The starting design was a 74-residue helical minibinder directed against the type IV secretion protein Rhs from Acetobacteraceae. Its third helix lay across a largely hydrophobic face of the target, with support from the second and fourth. Structures and effects on binding alike were computational judgements, not measurements.

Target sequence: MRELTGGEIRLAYGLFGDSLDYAAIRIHDRGYARLDAMGDMSFGGHIYLPHRHQPDFSVAPLAAQRLFIHEMVHVWQHQNRVLDLARAALRAWVGHGFRYADAYRFRLAVGRDLLDYGLEQQPAIIEEYFLRQRGGLPMGRCLNDDHEVAALLDEVLGRFLQDPGYARGRVHARRSRPAQLASDRNVAPTRRSPNANGAPTRSMA

Starting binder sequence: MAEELKEVLRSSKDPAKALERVNEILERMEREGRIPSSSGDSANSRLHFLVRAFAKTGGNLELLLEVIDHMFAN

Computed backbone of the complex, before any changes:
Amino acid sequence: MRELTGGEIRLAYGLFGDSLDYAAIRIHDRGYARLDAMGDMSFGGHIYLPHRHQPDFSVAPLAAQRLFIHEMVHVWQHQNRVLDLARAALRAWVGHGFRYADAYRFRLAVGRDLLDYGLEQQPAIIEEYFLRQRGGLPMGRCLNDDHEVAALLDEVLGRFLQDPGYARGRVHARRSRPAQLASDRNVAPTRRSPNANGAPTRSMA
Amino acid sequence: MAEELKEVLRSSKDPAKALERVNEILERMEREGRIPSSSGDSANSRLHFLVRAFAKTGGNLELLLEVIDHMFAN
Repeated sequence: MRELTGGEIRLAYGLFGDSLDYAAIRIHDRGYARLDAMGDMSFGGHIYLPHRHQPDFSVAPLAAQRLFIHEMVHVWQHQNRVLDLARAALRAWVGHGFRYADAYRFRLAVGRDLLDYGLEQQPAIIEEYFLRQRGGLPMGRCLNDDHEVAALLDEVLGRFLQDPGYARGRVHARRSRPAQLASDRNVAPTRRSPNANGAPTRSMA
Repeated sequence: MAEELKEVLRSSKDPAKALERVNEILERMEREGRIPSSSGDSANSRLHFLVRAFAKTGGNLELLLEVIDHMFAN
């Protein structure tokens, strides 16, 4: 079991900023409860990598960095109470018989926000963004035509990129009023995407 | 508390219905204060992990039962 390296913190900070308690995160080279057959997974702010562990993901190949970002999105979901917002979506996923291949596929759309997507779609969307920023090839999970993806990622990730802690405000607002009005998807601060003018890695200390 | 969850999983022919029942039990435990209501130990966090574990292992019941034993070992 180890803490994040300084390089790994810098790599993740470009996406997650101050929304994570990086010092609380632990990476294991064994599966949850030493159950390596469960594979690479995250639980309780811990990352379990029995198969694809790297001593420092910041100097690893891009495919390994993508795995690290994927698991860090699950840590972000845990630390930012995203799971409290996603209770109905989790129940729907259970009810649909666990069609795992469909859990990662997504279609970006104008007026949608990252938090409107499923719990496995959220890391897939952030991975798509991460790979594009680093010149990587797409994973084949995005259902949009490629020519529209960059603009739609800016739209969907606009609030996340501006304030990756924004889910906490959504949880608070939801508890203060009755369930459900349609989301405010059409109110988008996305025009000020931090990615438009600089690489995410420039914001690391 | 692990035995109640494991018995639901052992007795069901339909894993999706079994996990819905597991969710009901986890929510009850949380309401009763037997598991935390916030953080990575919440009912939602445990269900999310169990659903991912089930999907990732192709429905390996033996692994899922062992996960439950460790998840509630504290």

On the binder's third helix, F49 sat among target Y32, M38, M41, S42 and F43, while V51 faced target L90, W93 and V94. Between them, binder R52 formed salt bridges with target E71 and E120. Each design was built on the baseline, the best binder so far, and compared with it.

The first design combined S45D, at a third-helix serine that grazed target F43 and L83, with E66T, at a fourth-helix glutamate resting against target L35. The predicted effect on binding was neutral, and the baseline stood. D45 settled against target L83 and T66 still met L35, while binder L63 gained L35 and binder R46 lost F43. These small exchanges may have cancelled out.

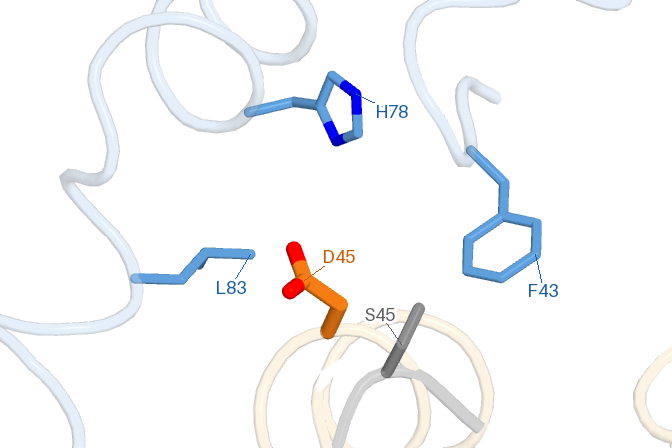
S45D beside target F43, H78 and L83, with the old side chain in gray, the new one in orange and target residues in blue. In every panel, a dashed line is a polar contact in that particular model; only those that persist from model to model count as bonds in the text.

A55V and L63Y enlarged a third-helix alanine touching target Y100 and a fourth-helix leucine touching target A37. The pair was expected to weaken the complex and was not kept. V55 met target F98 instead of Y100, Y63 reached L35 as well as A37, and binder R46 lost F43. The extra bulk may have fitted poorly, though neither mutation could be singled out.

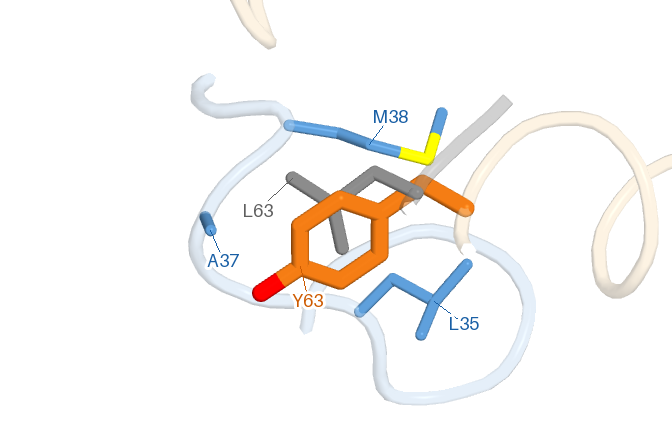
L63Y with target L35, A37 and M38.

N44Q lengthened a third-helix asparagine that hydrogen-bonded to target R87 and the L83 backbone, and V67L enlarged a fourth-helix valine lying against target Y32 and M38. The modelled interaction kept about the strength of the baseline, which remained in place. Q44 retained the bond to R87 but not to L83, L67 added target L35, and binder M71 lost its backbone bond to Y32. Added packing plausibly offset the lost bonds.

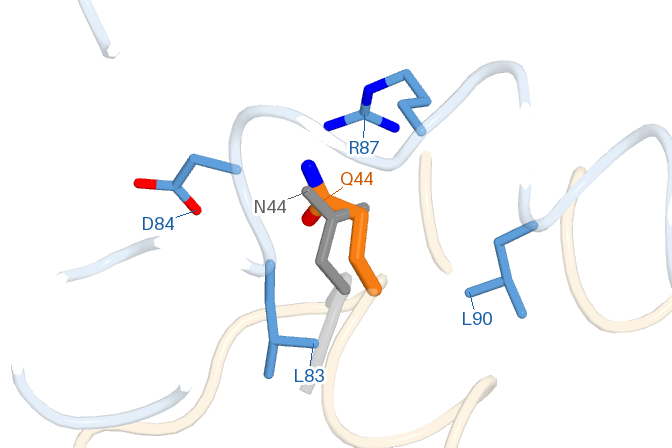
N44Q with target L83, D84, R87 and L90.

V51P and F54L altered the middle of the third helix, where the valine met target L90, W93 and V94 and the phenylalanine met F98. The computed verdict was a large loss, and the design was discarded. The binder could no longer be placed reliably. Proline lacks the backbone NH that a helix needs and may have distorted this one, although the loss of the aromatic ring could also have contributed.

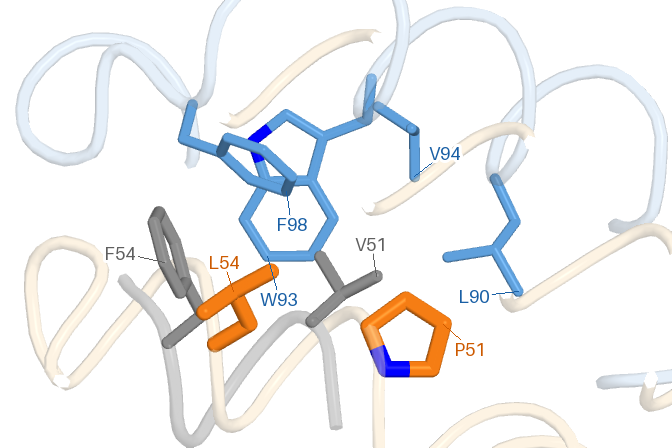
V51P and F54L laid onto the baseline pose, with target L90, W93, V94 and F98.

R52W and K56A removed two positive charges from the same helix. Besides its salt bridges, R52 hydrogen-bonded to target H74 and lay against M41 and W93; K56 touched target M41 and bonded to the D40 backbone. Predicted binding moved sharply downward, so neither mutation was retained. No dependable pose emerged, perhaps because tryptophan could not pair with the target's glutamates and alanine could not replace the lysine's bond.

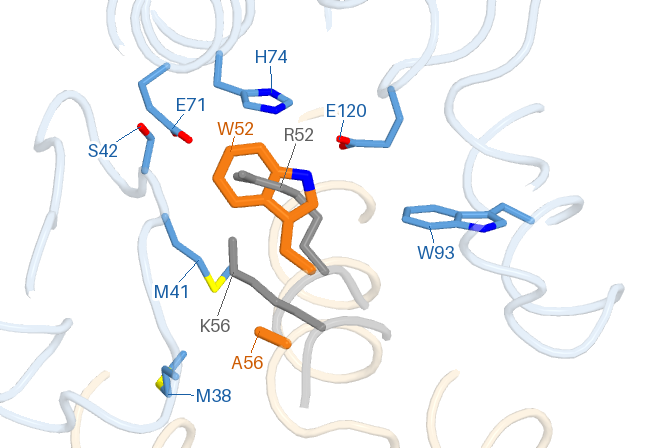
R52W and K56A laid onto the baseline pose, with target residues including M41, E71, H74, W93 and E120.

The next design paired R52Y, at that same arginine, with E27Y, at a second-helix glutamate salt-bridged to target R87. Predicted affinity was greatly lowered, and the baseline was unchanged. The binder's position was again uncertain. Both aromatic replacements of R52 were consistent with a need for its charge, but each had come with another mutation.

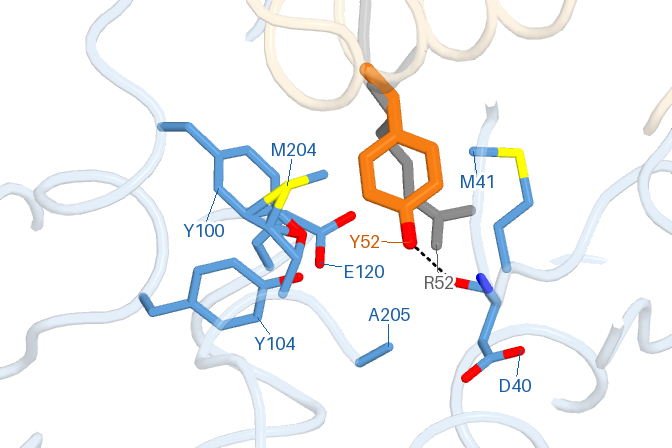
R52Y with target residues including M41, Y100, Y104 and E120.

P15W replaced a second-helix proline at the fringe of target F98, and F49W enlarged the phenylalanine enclosed by target Y32, M38 and F43. The predicted effect was strongly negative, and the pair was dropped. With no trustworthy pose to inspect, the cause was unclear; the larger ring may have crowded a site that phenylalanine already filled.

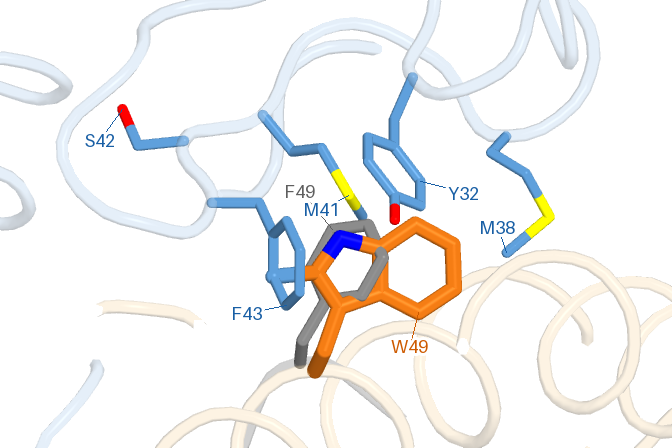
F49W among target Y32, M38, M41, S42 and F43.

A53S added a hydroxyl to a third-helix alanine lying against target M38 and M41, while K56F replaced the lysine bonded to the target D40 backbone. These mutations were expected to weaken the complex greatly and were not adopted. The binder docked differently, with S53 only brushing target L90, and F56 meeting L83 and L119 and forming a backbone hydrogen bond with R87. A more polar residue against the methionines, or the loss of the lysine, may have disfavored the original arrangement.

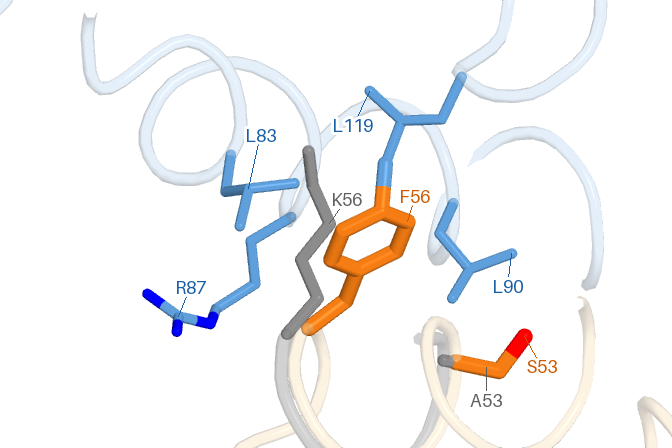
K56F and A53S with target L83, R87, L90 and L119, the old binder laid onto the new pose.

L19S and E20R changed the second helix, where the leucine skimmed target V94 and the glutamate had no lasting partner; A55M accompanied them opposite target Y100. The modelled interaction lost much of the baseline's strength, and the design was set aside. Its placement was unresolved. As with valine, a larger residue at binder position 55 may have lacked room, though the other mutations offered rival explanations.

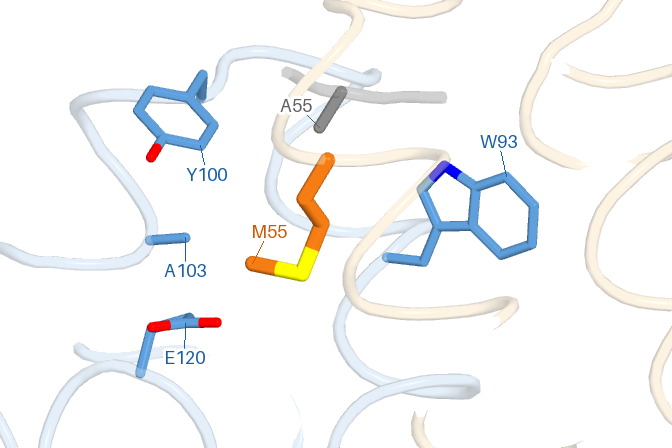
A55M with target W93, Y100, A103 and E120.

A16S and L19D introduced polar groups on the second helix, where both original residues lightly touched target V94 and the alanine also approached F98. The computed verdict was a heavy loss, leaving the baseline intact. No pose was well defined. Such slight contacts hardly explained the result, but a charge beside a hydrophobic patch, or disturbance of the binder's own fold, might have been costly.

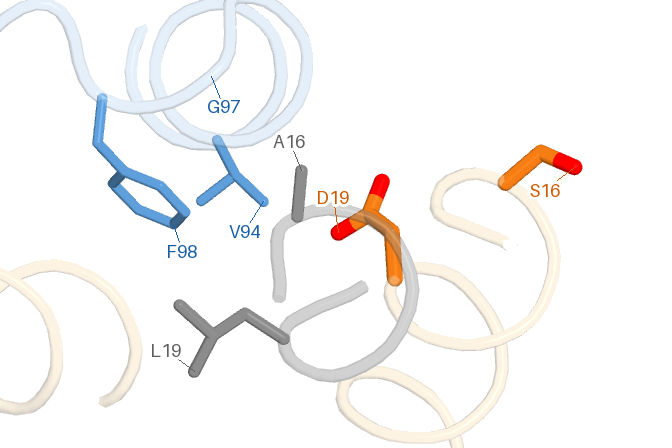
L19D and A16S laid onto the baseline pose, with target V94, G97 and F98.

Another design joined L19V, near target V94, with H48Y and M71I. Binder H48, on the third helix, hydrogen-bonded to target E120 amid H74, L83, L90 and L119; binder M71, on the fourth, touched target F43 and formed a backbone bond with Y32. Predicted binding fell steeply, and none was kept. The docking was indeterminate. Tyrosine may have been too large for the histidine's site, although this was also the third poor prediction involving replacement of L19.

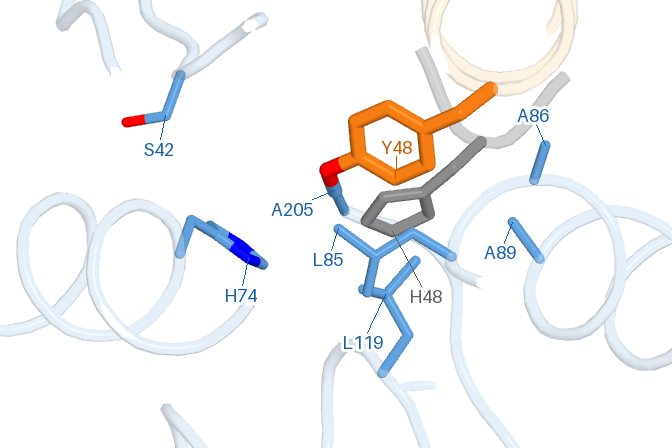
H48Y with target residues including H74, L85, A86, A89 and L119.

D41T and S42N changed the loop before the third helix, where neither residue had a persistent target contact. Predicted affinity was raised, and this design became the baseline. N42 hydrogen-bonded to target D84, T41 grazed G44, and binder L63 gained L35 and M38. The new bond probably helped, and removing a negative charge from a loop near D84 may have eased repulsion.

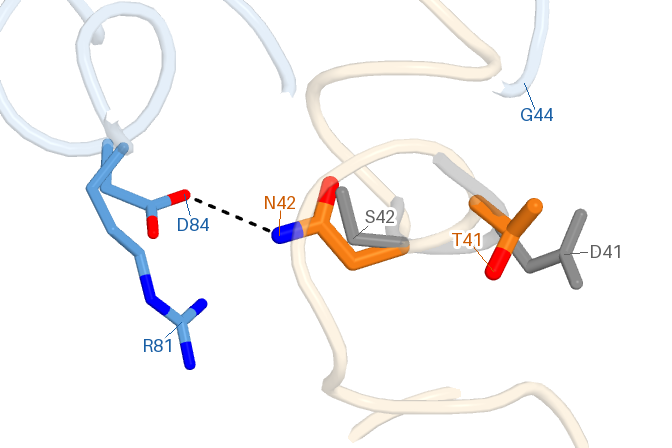
S42N and D41T with target G44, R81 and D84, the old binder laid onto the new pose.

On this baseline, N23I replaced a second-helix asparagine at the edge of target R87 and R91. With it came S45A, at the serine skirting target F43, H78 and L83, and L47G, at a third-helix leucine against target L90 and V94. The predicted effect was positive, and all three were carried forward. The pose shifted: I23 lay against target A86, R87 and L90, A45 met F43, and G47 just reached A86. Binder L19 gained target L90 and W93, while binder H48 lost L83, L90 and its bond to E120. Removing the leucine may have let the second helix close in, with hydrophobic packing outweighing those losses and the new proximity of binder E27 to the like-charged target D84.

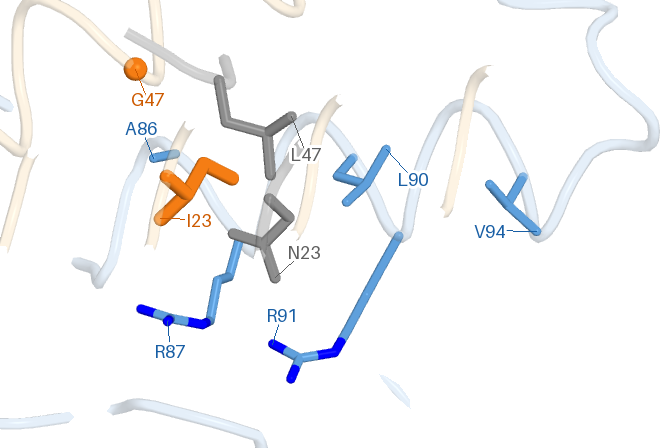
N23I and L47G with target A86, R87, L90, R91 and V94.

A45L then enlarged the new alanine against target F43, and L63M replaced the leucine touching target L35 and M38. The pair was expected to strengthen the complex and became the baseline. L45 spanned target Y32, F43 and G44, whereas M63 had no stable partner. Binder H48 gained target F43 and A86, and F49 gained L35, though some contacts elsewhere lapsed. Fuller coverage of the aromatic patch by L45 was the likelier cause, but it was not tested alone.

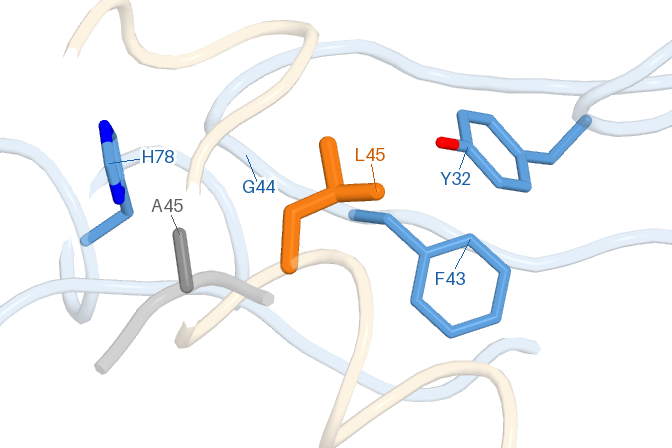
A45L with target Y32, F43, G44 and H78.

N44S shortened the asparagine, which now hydrogen-bonded to target D84 and the A86 backbone, and H70R replaced a fourth-helix histidine against target L35. The modelled interaction was far weaker than the baseline's, and both were rejected. S44 bonded instead to the target L85 backbone, R70 kept L35 and bonded to the R34 backbone, and binder A53 lost M38. Serine may have been too short to bridge the asparagine's partners, though the arginine could have shared the responsibility.

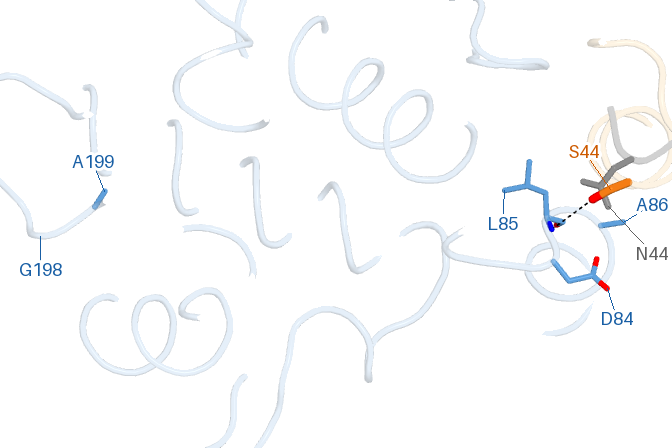
N44S with target residues including D84, L85 and A86.

The best design overall therefore carried N23I, D41T, S42N, S45L, L47G and L63M. It was predicted to bind far better than the start, with a confidently modelled interface.

Final binder sequence: MAEELKEVLRSSKDPAKALERVIEILERMEREGRIPSSSGTNANLRGHFLVRAFAKTGGNLEMLLEVIDHMFAN

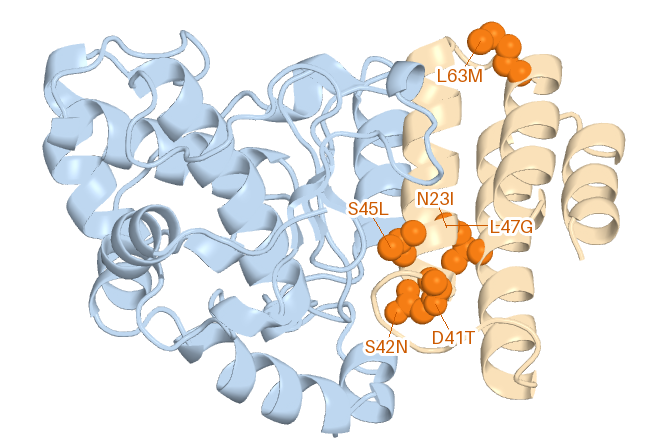
The final complex, with the target in pale blue, the binder in pale orange and side chains differing from the start as orange spheres.

Although no mutation was tested alone, the predictions favored hydrophobic coverage of two target patches. Binder L45 and F49 covered the one formed by Y32, L35, M38 and F43, helped by V67 and H70 at its edge. Binder L19, I23, V51 and F54 covered the helical face bearing A86, A89, L90 and W93, with glycine at position 47 apparently making room. Small alanines at binder positions 53 and 55 suited target M38 and Y100, respectively. The favored polar anchors were binder R52 against target E120, E27 against R87, and an amide at position 44 near D84 and the adjoining backbone, with a neutral loop before it. The predictions argued against proline within the third helix, larger aromatics at binder positions 48 and 49, smaller or polar replacements for L19, and loss of the positive side chains at 52 and 56.